# Shaping a minibinder for a 2'-5' RNA ligase family protein

The target, a 2'-5' RNA ligase family protein from Flavobacteriaceae: MYFALVYYPQIEHEGFQLFRHKYEPYSELLPEHIPFIFPVPEVVGRETLEKHIDKVVSAWKPFDVHFCTLKKTWDHWMCLGAKEGYDSVVALHDKLYEGMLSPHLRKDLPYTPHIGLGLFSKEAYDFNNPIAELTLDEEKFNNARKEFEEMGFDLWCTVDRLTLLKINADFTECVDLRDFVIANTK

The starting binder, 66 residues long: MSNGEQYEEFQEQIRAYLEEQEEMLEEFEEELIEQGVSPSERPIAMAEFRRELEKIIMHVLQRIFF

Predicted structure:
């Protein structure tokens, strides 16, 4: 079992949901989200982790983020990237990875604020070679990019709540465990 | 590959990897016993090895939950 911490942007746009269903292979496992803590093993201790998150969040104000830039990652995700609020998302992520979580920070994978939209590799991930470079399905990606751009989708959201979730060991289920409200208005 | 095929392939691969992990843990414990590692020290060494094996799973997870 693994724990993760995310923000759920609460997107009710039907075209967005249909797009994700079409292009994001894990869309039934987890709703659209902004990751803040990537999966960590349960041995870190749920109660200790919750106290750590509480401590960090209690020092934060709600903040606005503008997700409007369309990006492709090195491993062929199409993502919405942040513009306004980018530095605040990074700062909160970095603060969460201090202390008990510092050993779990992936220094080989830079953190960027994003919402995953779809995956455009031709191959599935291979656990026997997890660093393997995957092949871009270029035609599928270009068609999807045009489709998304025609939607004219532009998102302003307020990061005022983070959700702790658990992920089963075989990755068949993600379950929300607890919300952490970011309520410091000063 | 379709979204459904990618997800099914992922699930097949992680189940196979979890089975392989259990075999690797069993082999590692047998090796510790052969090397004369004490019953009090073996759980510590086993926990460390389990953490190393889980890093691969976490690496793949981070690519999925990007």
């Amino acid at each position: 079992m693994y724990f993760a911490l995310v923000y759920y942007p609460q997107i009710e746009h039907e075209g967005f949901q249909l797009f994700r269903h079409k292009y994001e292979p894990y869309s039934e496992l987890l709703p659209e989200h902004i990751p803040f803590i990537f999966p960590v093993p349960e041995v870190v201790g749920r109660e200790t982790l919750e106290k750590h998150i509480d401590k960090v969040v209690s020092a934060w104000k709600p903040f606005d983020v503008h997700f409007c830039t369309l990006k492709k990652t090195w491993d062929h995700w199409m993502c919405l990237g942040a513009k306004e609020g980018y530095d605040s998302v990074v700062a909160l992520h970095d603060k969460l990875y201090e202390g008990m979580l510092s050993p779990h920070l992936r220094k080989d994978l830079p953190y960027t604020p994003h919402i995953g939209l779809g995956l455009f590799s031709k191959e599935a991930y291979d656990f026997n070679n997890p660093i393997a470079e995957l092949t871009l399905d270029e035609e599928k990606f270009n068609n999807a990019r045009k489709e998304f751009e025609e939607m004219g989708f532009d998102l302003w959201c307020t990061v005022d709540r983070l959700t702790l979730l658990k992920i089963n060991a075989d990755f068949t289920e993600c379950v929300d465990l607890r919300d952490f409200v970011i309520a410091n208005t000063k | 590959m379709s979204n459904g095929e990618q997800y099914e392939e992922f699930q097949e691969q992680i189940r196979a990897y979890l089975e392989e992990q259990e075999e690797m843990l069993e082999e590692f414990e047998e090796e510790l016993i052969e090397q004369g590692v004490s019953p009090s020290e073996r759980p510590i060494a086993m926990a460390e090895f389990r953490r190393e094996l889980e890093k691969i799973i976490m690496h793949v997870l981070q690519r999925i939950f990007f």

The binder has two helices. The first runs along target loops bearing Pro25, Tyr26, Phe127 and Phe171. The second passes the target's Tyr2 and ends near its His33, Trp77 and His114.

All structures and binding effects here are computed predictions, not measurements. Each round makes substitutions in the template, the best design so far, and is judged against it.

## Round 1

Does Phe65Met make the binder hold the target better? Yes, predicted binding goes up sharply.

Near the end of the second helix, Phe65 rests against the target's Leu29, Leu30, Ile167 and Cys174. Methionine keeps Leu30 and a backbone hydrogen bond to the target's His33, and now meets its Tyr26. A flexible nonpolar chain may fit this hydrophobic patch more easily than a rigid ring. Met65 joins the template.

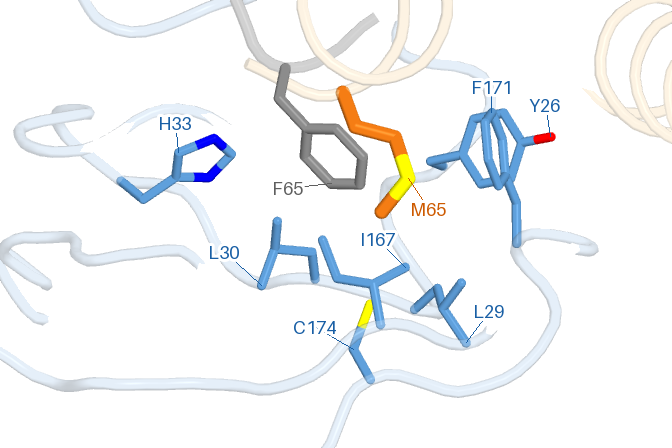
Phe65Met near the target's Tyr26, Leu30 and His33, with the old side chain gray, the new one orange and target residues blue. Here and below, any dashes link polar atoms that lie close in one sampled model; only those that persist from model to model count as bonds in the text.

## Round 2

Is it true that Gln11Arg leaves binding unaffected? No, binding is predicted to drop.

Gln11, in the first helix, hydrogen-bonds to the target's Tyr26. Arginine loses that bond and only grazes the target's Asp170 and Thr172, forming no salt bridge. The shorter, neutral amide seems better matched to this spot, and it stays.

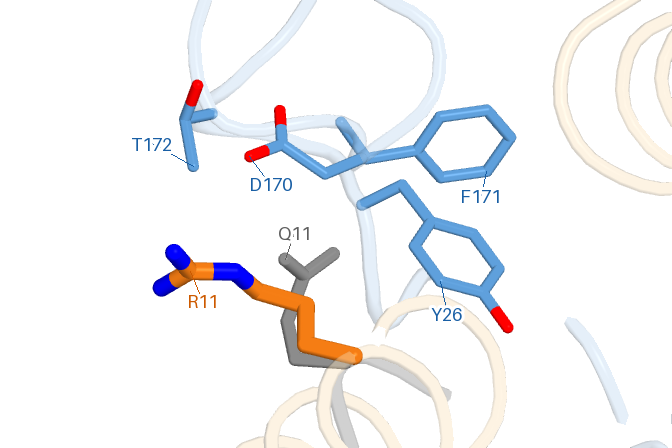
Gln11Arg beside the target's Tyr26, Asp170 and Thr172.

## Round 3

Is the variant with Ile14Gly, Arg63Phe and Ile64Ala a poorer binder than the template? Yes, a much poorer one in the model.

Glycine gives up Ile14's close fit against the target's Phe127, Asp170 and Phe171. Ala64 keeps the target's Tyr26 but no longer reaches Tyr125 or Phe171. Phe63 still touches the target's Asp75, without arginine's salt bridge. Stripping two hydrophobic side chains is a plausible cause, though the three effects cannot be separated. None is kept.

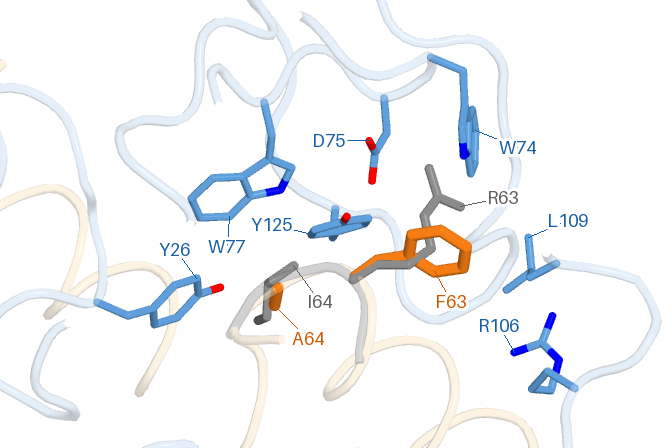
Arg63Phe and Ile64Ala among the target's Tyr26, Asp75, Trp77 and Tyr125.

## Round 4

True or false: with Asn3Leu, Ile64Gly and Phe66Tyr, the binder no longer binds as well as the template. True, its predicted binding is far weaker.

The variant has no reliable modelled placement, so only the old contacts offer clues. Asn3 hydrogen-bonds to the target's backbone, which a leucine side chain cannot do, and glycine removes Ile64's contact surface. The template's Phe66 fills a largely nonpolar pocket including the target's Ala4, Val6, Leu30, Phe38 and Ile167, where an added hydroxyl might be unwelcome. The template stands.

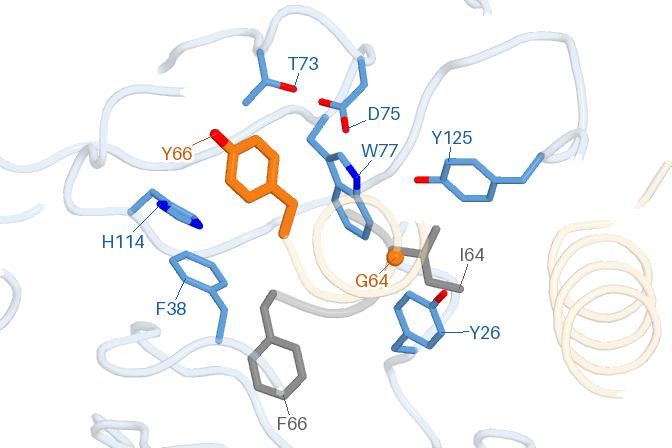
Phe66Tyr and Ile64Gly with the target's Tyr26, Phe38, His114 and Tyr125.

## Round 5

Do Gln13Trp, Leu18Arg and Arg63Tyr push affinity up or down? Down, and by a wide predicted margin.

Trp13 stays against the target's Phe127 and adds a hydrogen bond to Asn128. Arg18 exchanges leucine's contact with the target's Asp170 for a hydrogen bond to its Tyr2. Tyr63 loses the salt bridge to the target's Asp75 and the backbone bond to Trp77. The new bonds apparently cannot offset the losses, but no single culprit emerges. All three are dropped.

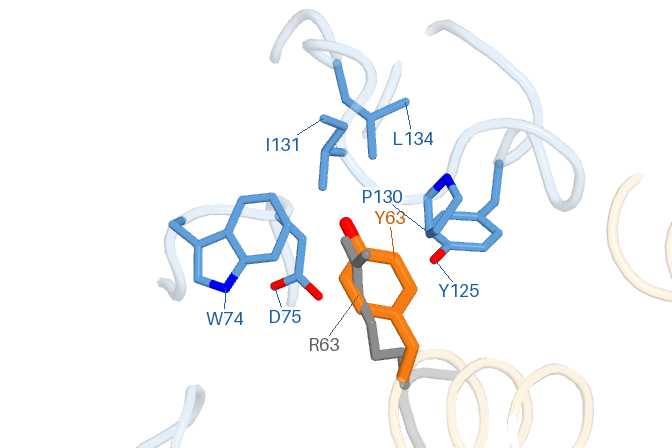
Arg63Tyr near the target's Trp74, Asp75 and Tyr125.

## Round 6

Does combining Asn3Glu, Tyr7Arg and Phe66Leu improve binding? No, the variant is predicted to bind far worse.

Glu3 lacks asparagine's hydrogen bonds to the target's backbone. Arg7 remains against the target's Tyr26 and gains a salt bridge to its Glu28. Leu66 leaves the pocket that phenylalanine fills and lies against the target's Trp77 and His114. The vacated pocket is a likely contributor, though it is not tested alone. Nothing carries forward.

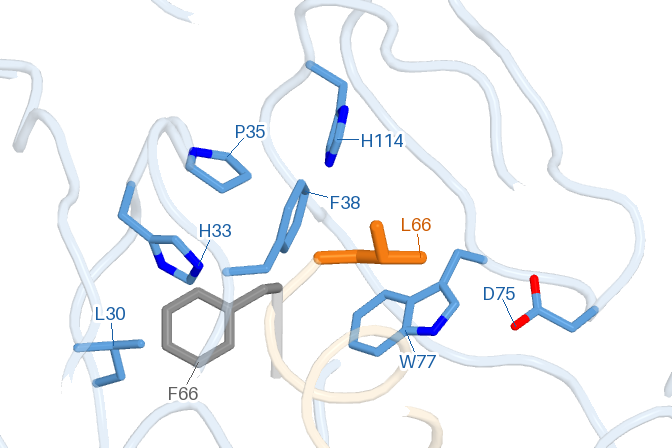
Phe66Leu with the target's Leu30, Phe38, Trp77 and His114.

## Round 7

Would Asn3Pro leave binding unchanged? No, computed binding falls.

At the start of the first helix, Asn3 hydrogen-bonds to the backbone of the target's His21 and Glu24. Proline offers no donor and simply leans on the target's Tyr23 and Pro25. The binder's Phe10 also shifts, leaving the target's Pro25, Leu119 and Ala124 for Phe171, so the cost may lie partly beyond position 3. Asparagine stays.

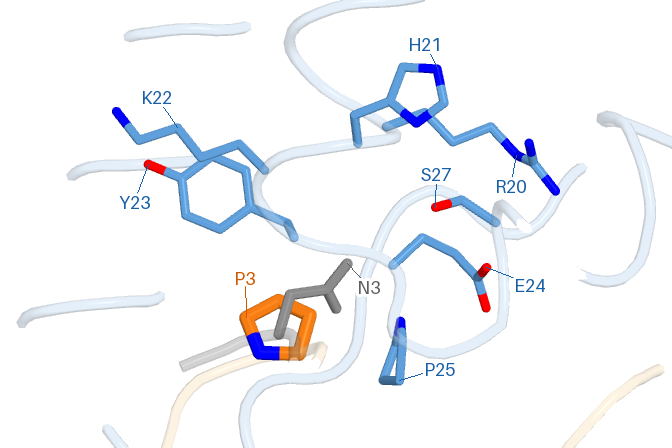
Asn3Pro beside the target's His21, Tyr23, Glu24 and Pro25.

## Round 8

Is the Arg63Ala variant a poorer binder than the template? No, it is predicted to be about equivalent.

Alanine loses the salt bridge to the target's Asp75 and the contact with Trp74, while retaining Tyr125 and the backbone bond to Trp77. The salt bridge thus appears dispensable, perhaps because pairing charges barely repays the cost of taking them from water. The template is unchanged.

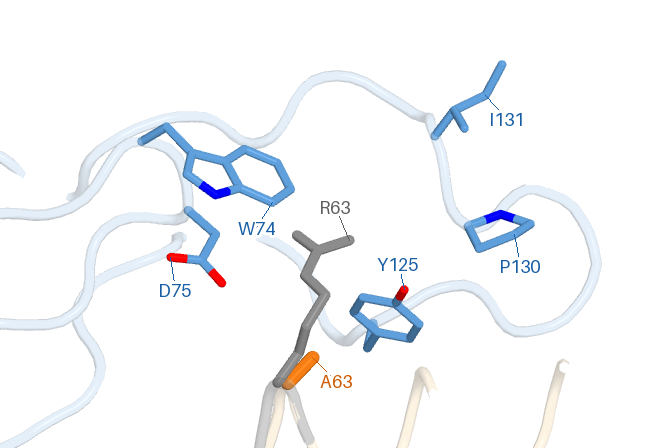
Arg63Ala near the target's Trp74, Asp75 and Tyr125.

## Round 9

True or false: Asn3Lys weakens the binder's grip on the target. False, it binds about as well in the model.

Lysine preserves the hydrogen bonds to the backbone of the target's His21 and Glu24, adds one to Ser27, and stretches along residues 21 to 25. The added contacts bring no predicted gain, possibly because ordering a long, flexible chain has its own cost. Asn3 remains.

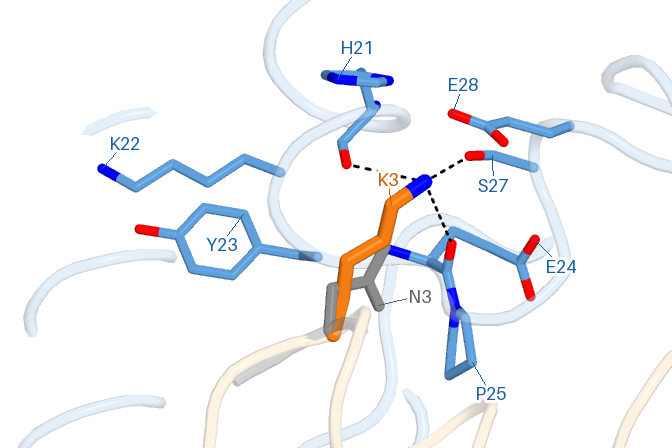
Asn3Lys along the target's His21, Glu24, Pro25 and Ser27.

## Round 10

Which way do Asn3Pro, Arg63Ser and Phe66Gln move affinity? Steeply down, by the prediction.

Pro3 again forfeits asparagine's hydrogen bonds, and Ser63 replaces the salt bridge with a hydrogen bond to the target's Arg106. Gln66 bonds to the target's His114 and Gly116 but abandons the nonpolar pocket. Proline alone costs less, and position 63 tolerates alanine, so suspicion falls on the loss of Phe66, without proof. The set is discarded.

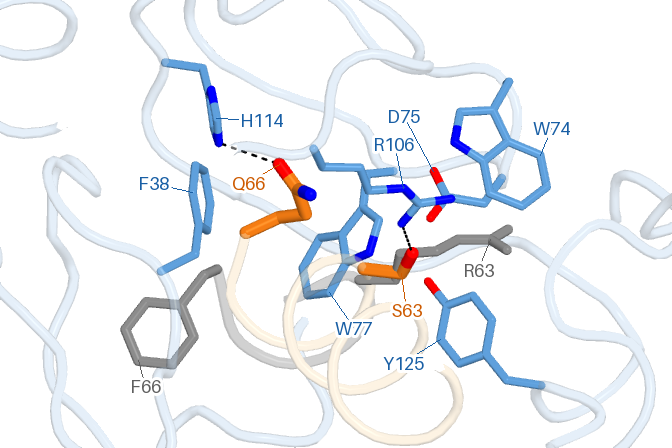
Phe66Gln and Arg63Ser among the target's Phe38, Asp75, Arg106 and His114.

## Round 11

Does Arg63His make the binder bind better? No, it is expected to bind worse.

Histidine turns the salt bridge with the target's Asp75 into a hydrogen bond and loses Trp74, keeping Tyr125 and the backbone bond to Trp77. Since alanine sheds the salt bridge harmlessly, that loss is an unconvincing explanation. The polar ring may sit awkwardly, but the contacts do not settle it. Histidine is not adopted.

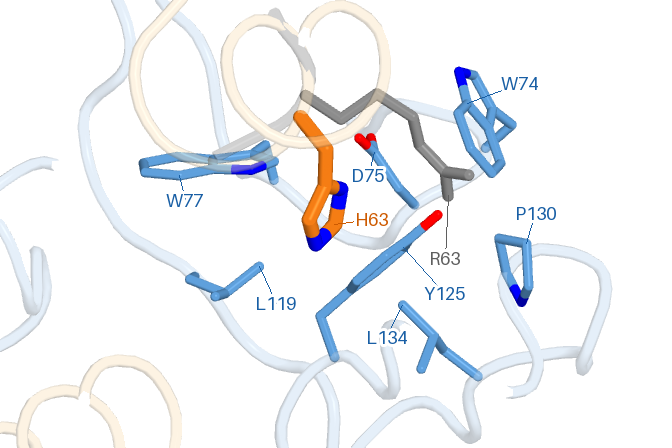
Arg63His with the target's Asp75, Trp77 and Tyr125.

## Round 12

Is it true that Gln6Ile makes no difference to binding? No, predicted binding declines.

Gln6, early in the first helix, lies against the target's Pro25 and Leu119 and hydrogen-bonds to the backbone of Ser121. Isoleucine retains only Pro25. This position seems to need reach and a polar tip, both missing from a branched hydrocarbon. Glutamine is retained.

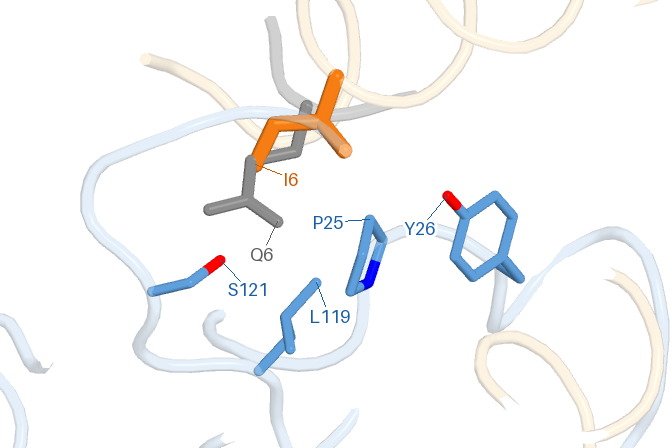
Gln6Ile near the target's Pro25, Leu119 and Ser121.

## Round 13

Does the Gln13Phe variant bind more poorly than the template? No, the two are predicted to be roughly equal.

Gln13, midway along the first helix, touches the target's Phe127. Phenylalanine does so too and also reaches Ala124, with no other contacts changing. The position may be too peripheral for extra hydrophobic surface to pay. The template keeps Gln13.

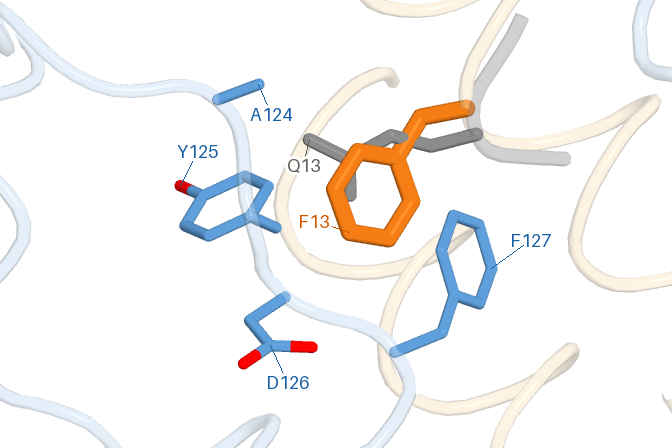
Gln13Phe beside the target's Ala124 and Phe127.

## Round 14

True or false: with Arg51Ile, Val60Ala and Arg63Phe, the binder falls short of the template. False, it is now predicted to bind better.

Position 51 makes no lasting target contact before or after. Ala60 keeps valine's contact with the target's Phe127 and adds Tyr125. Phe63 gives up the salt bridge, keeps the backbone bond to the target's Trp77, and settles among Leu119, Tyr125, Ile131 and Leu134, a hydrophobic setting suited to its ring.

In round 3, Phe63 lay instead toward the target's Trp74 and Leu109, so its fit seems to depend on its neighbors. The smaller Ala60 may make room, though credit belongs to the combination. All three substitutions enter the template.

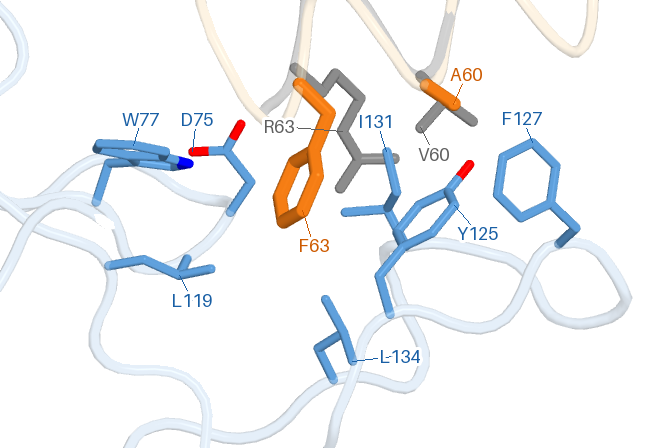
Arg63Phe and Val60Ala among the target's Leu119, Tyr125, Phe127, Ile131 and Leu134.

## Round 15

Do Glu9Asp, Glu54Leu and Met58Tyr raise or lower affinity? They lower it greatly in the prediction.

No dependable bound arrangement emerges. In the template, Glu9 touches the target's Ala124, Glu54 hydrogen-bonds to its Tyr2, and Met58 nestles against its Tyr2, Val40 and Pro41. Aspartate is shorter, leucine cannot make that bond, and tyrosine may crowd methionine's space, but these are only possibilities. None is kept.

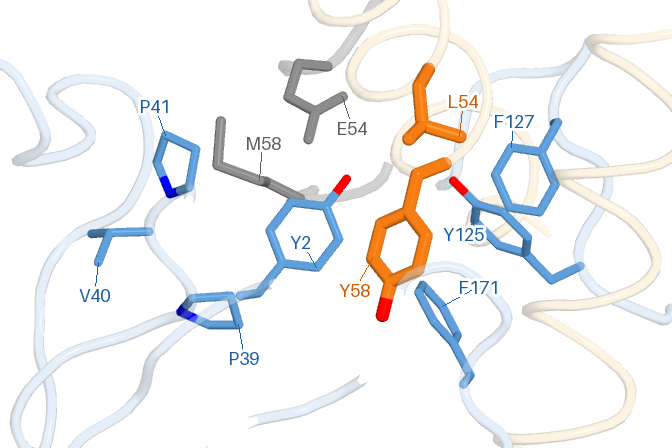
Met58Tyr and Glu54Leu near the target's Tyr2, Val40 and Pro41, with the variant laid onto the template's pose.

## Round 16

Do Gln6His, Tyr7Arg and Phe49Leu together strengthen binding? No, modelled binding weakens.

His6 keeps most of glutamine's contacts, including the bond to the backbone of the target's Ser121, but loses the one to that serine's side chain. Arg7 stays by the target's Tyr26 and swaps ring contact with Pro25 for a bond to its backbone. Position 49 has no steady hold on the target either way, though it could affect the binder's fold. The cause is unresolved, and the template stands.

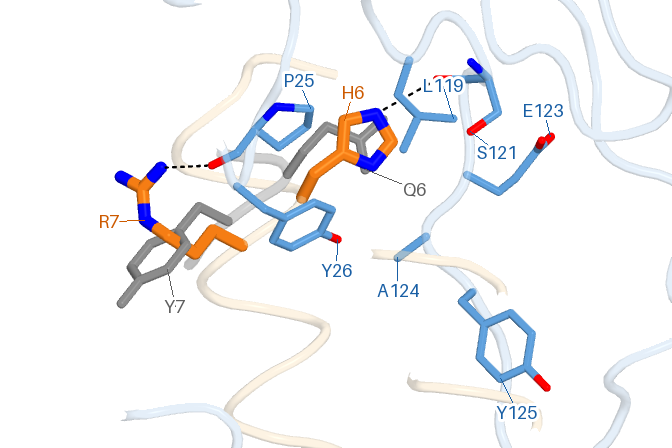
Gln6His and Tyr7Arg with the target's Pro25, Tyr26, Leu119 and Ser121.

## Round 17

Would Asn3Pro leave the current template's binding unaffected? Yes, essentially unaffected in the model.

Proline loses the hydrogen bonds to the target's His21 and Glu24 while still touching Lys22 and Tyr23. The binder's Met1 picks up the target's Lys122 and Glu123, which may compensate. The same substitution hurt in round 7, so the worth of those bonds appears to depend on the rest of the interface. Asn3 stays.

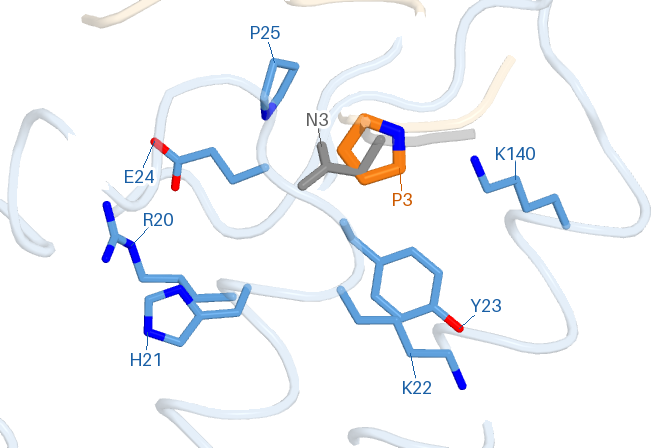
Asn3Pro beside the target's His21, Lys22, Tyr23 and Glu24.

## Round 18

Is the variant with Tyr7Asn, Glu9Asp and Ile14Val a poorer binder than the template? Yes, it is predicted to be far poorer.

All three side chains shrink. Asn7 keeps the target's Tyr26 but loses Pro25, Asp9 scarcely reaches its Ala124, and Val14 retains isoleucine's partners with less bulk. Several small losses may add up to a looser first helix, though their shares are unknown. The set is rejected.

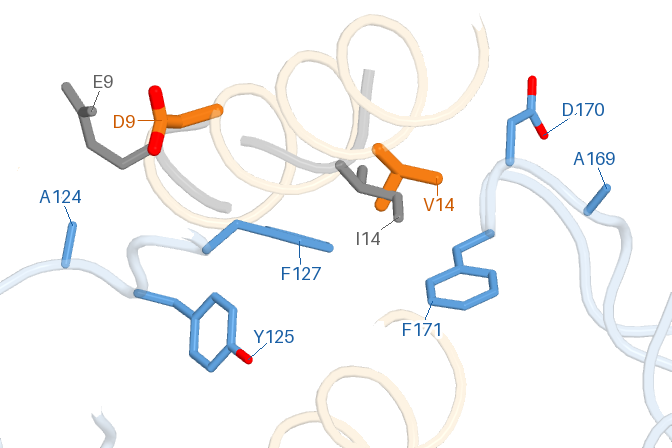
Ile14Val and Glu9Asp near the target's Ala124, Phe127, Asp170 and Phe171.

## The best design

The round 14 template is the overall best, with a confidently modelled interface and far better predicted binding than the start. It carries Arg51Ile, Val60Ala, Arg63Phe and Phe65Met.

Its sequence: MSNGEQYEEFQEQIRAYLEEQEEMLEEFEEELIEQGVSPSERPIAMAEFRIELEKIIMHALQFIMF

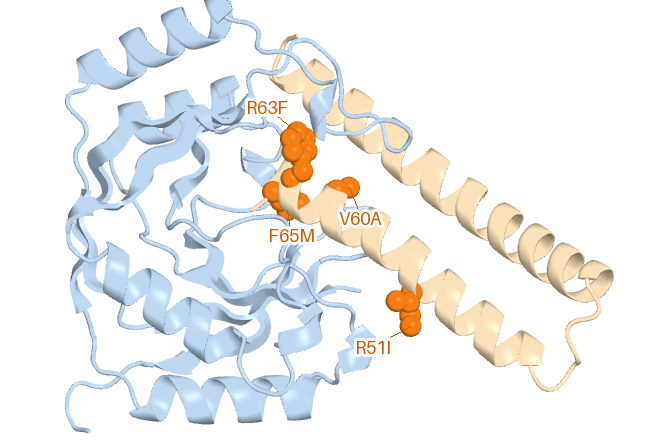
The whole final complex, target pale blue and binder pale orange, with side chains that differ from the start as orange spheres.

## What the target wants

The predictions favor a well-fitted hydrophobic end to the binder's second helix. The clearest preference is flexible Met65 against the target's Tyr26, Leu29 and Leu30. Phe63 is favored in company with Ala60 and Ile51. Ile64 and the pocket-filling Phe66 look worth preserving, although they were changed only in combinations.

Along the first helix, the predictions favor glutamines at binder positions 6 and 11, bonding to the target's Ser121 and Tyr26. The binder's Phe10, Ile14, Ile57 and Leu61 surround the target's Phe171, while Glu54 and Met58 meet its Tyr2, though none is tested alone. Position 13 accepts phenylalanine, and position 3 accepts lysine or, in one template, proline.

The predictions discourage Ile6, Arg11 and His63 in the binder, along with combinations that shrink its contacting hydrophobic side chains or empty the Phe66 pocket. Added hydrogen bonds and salt bridges do not by themselves bring better predicted binding.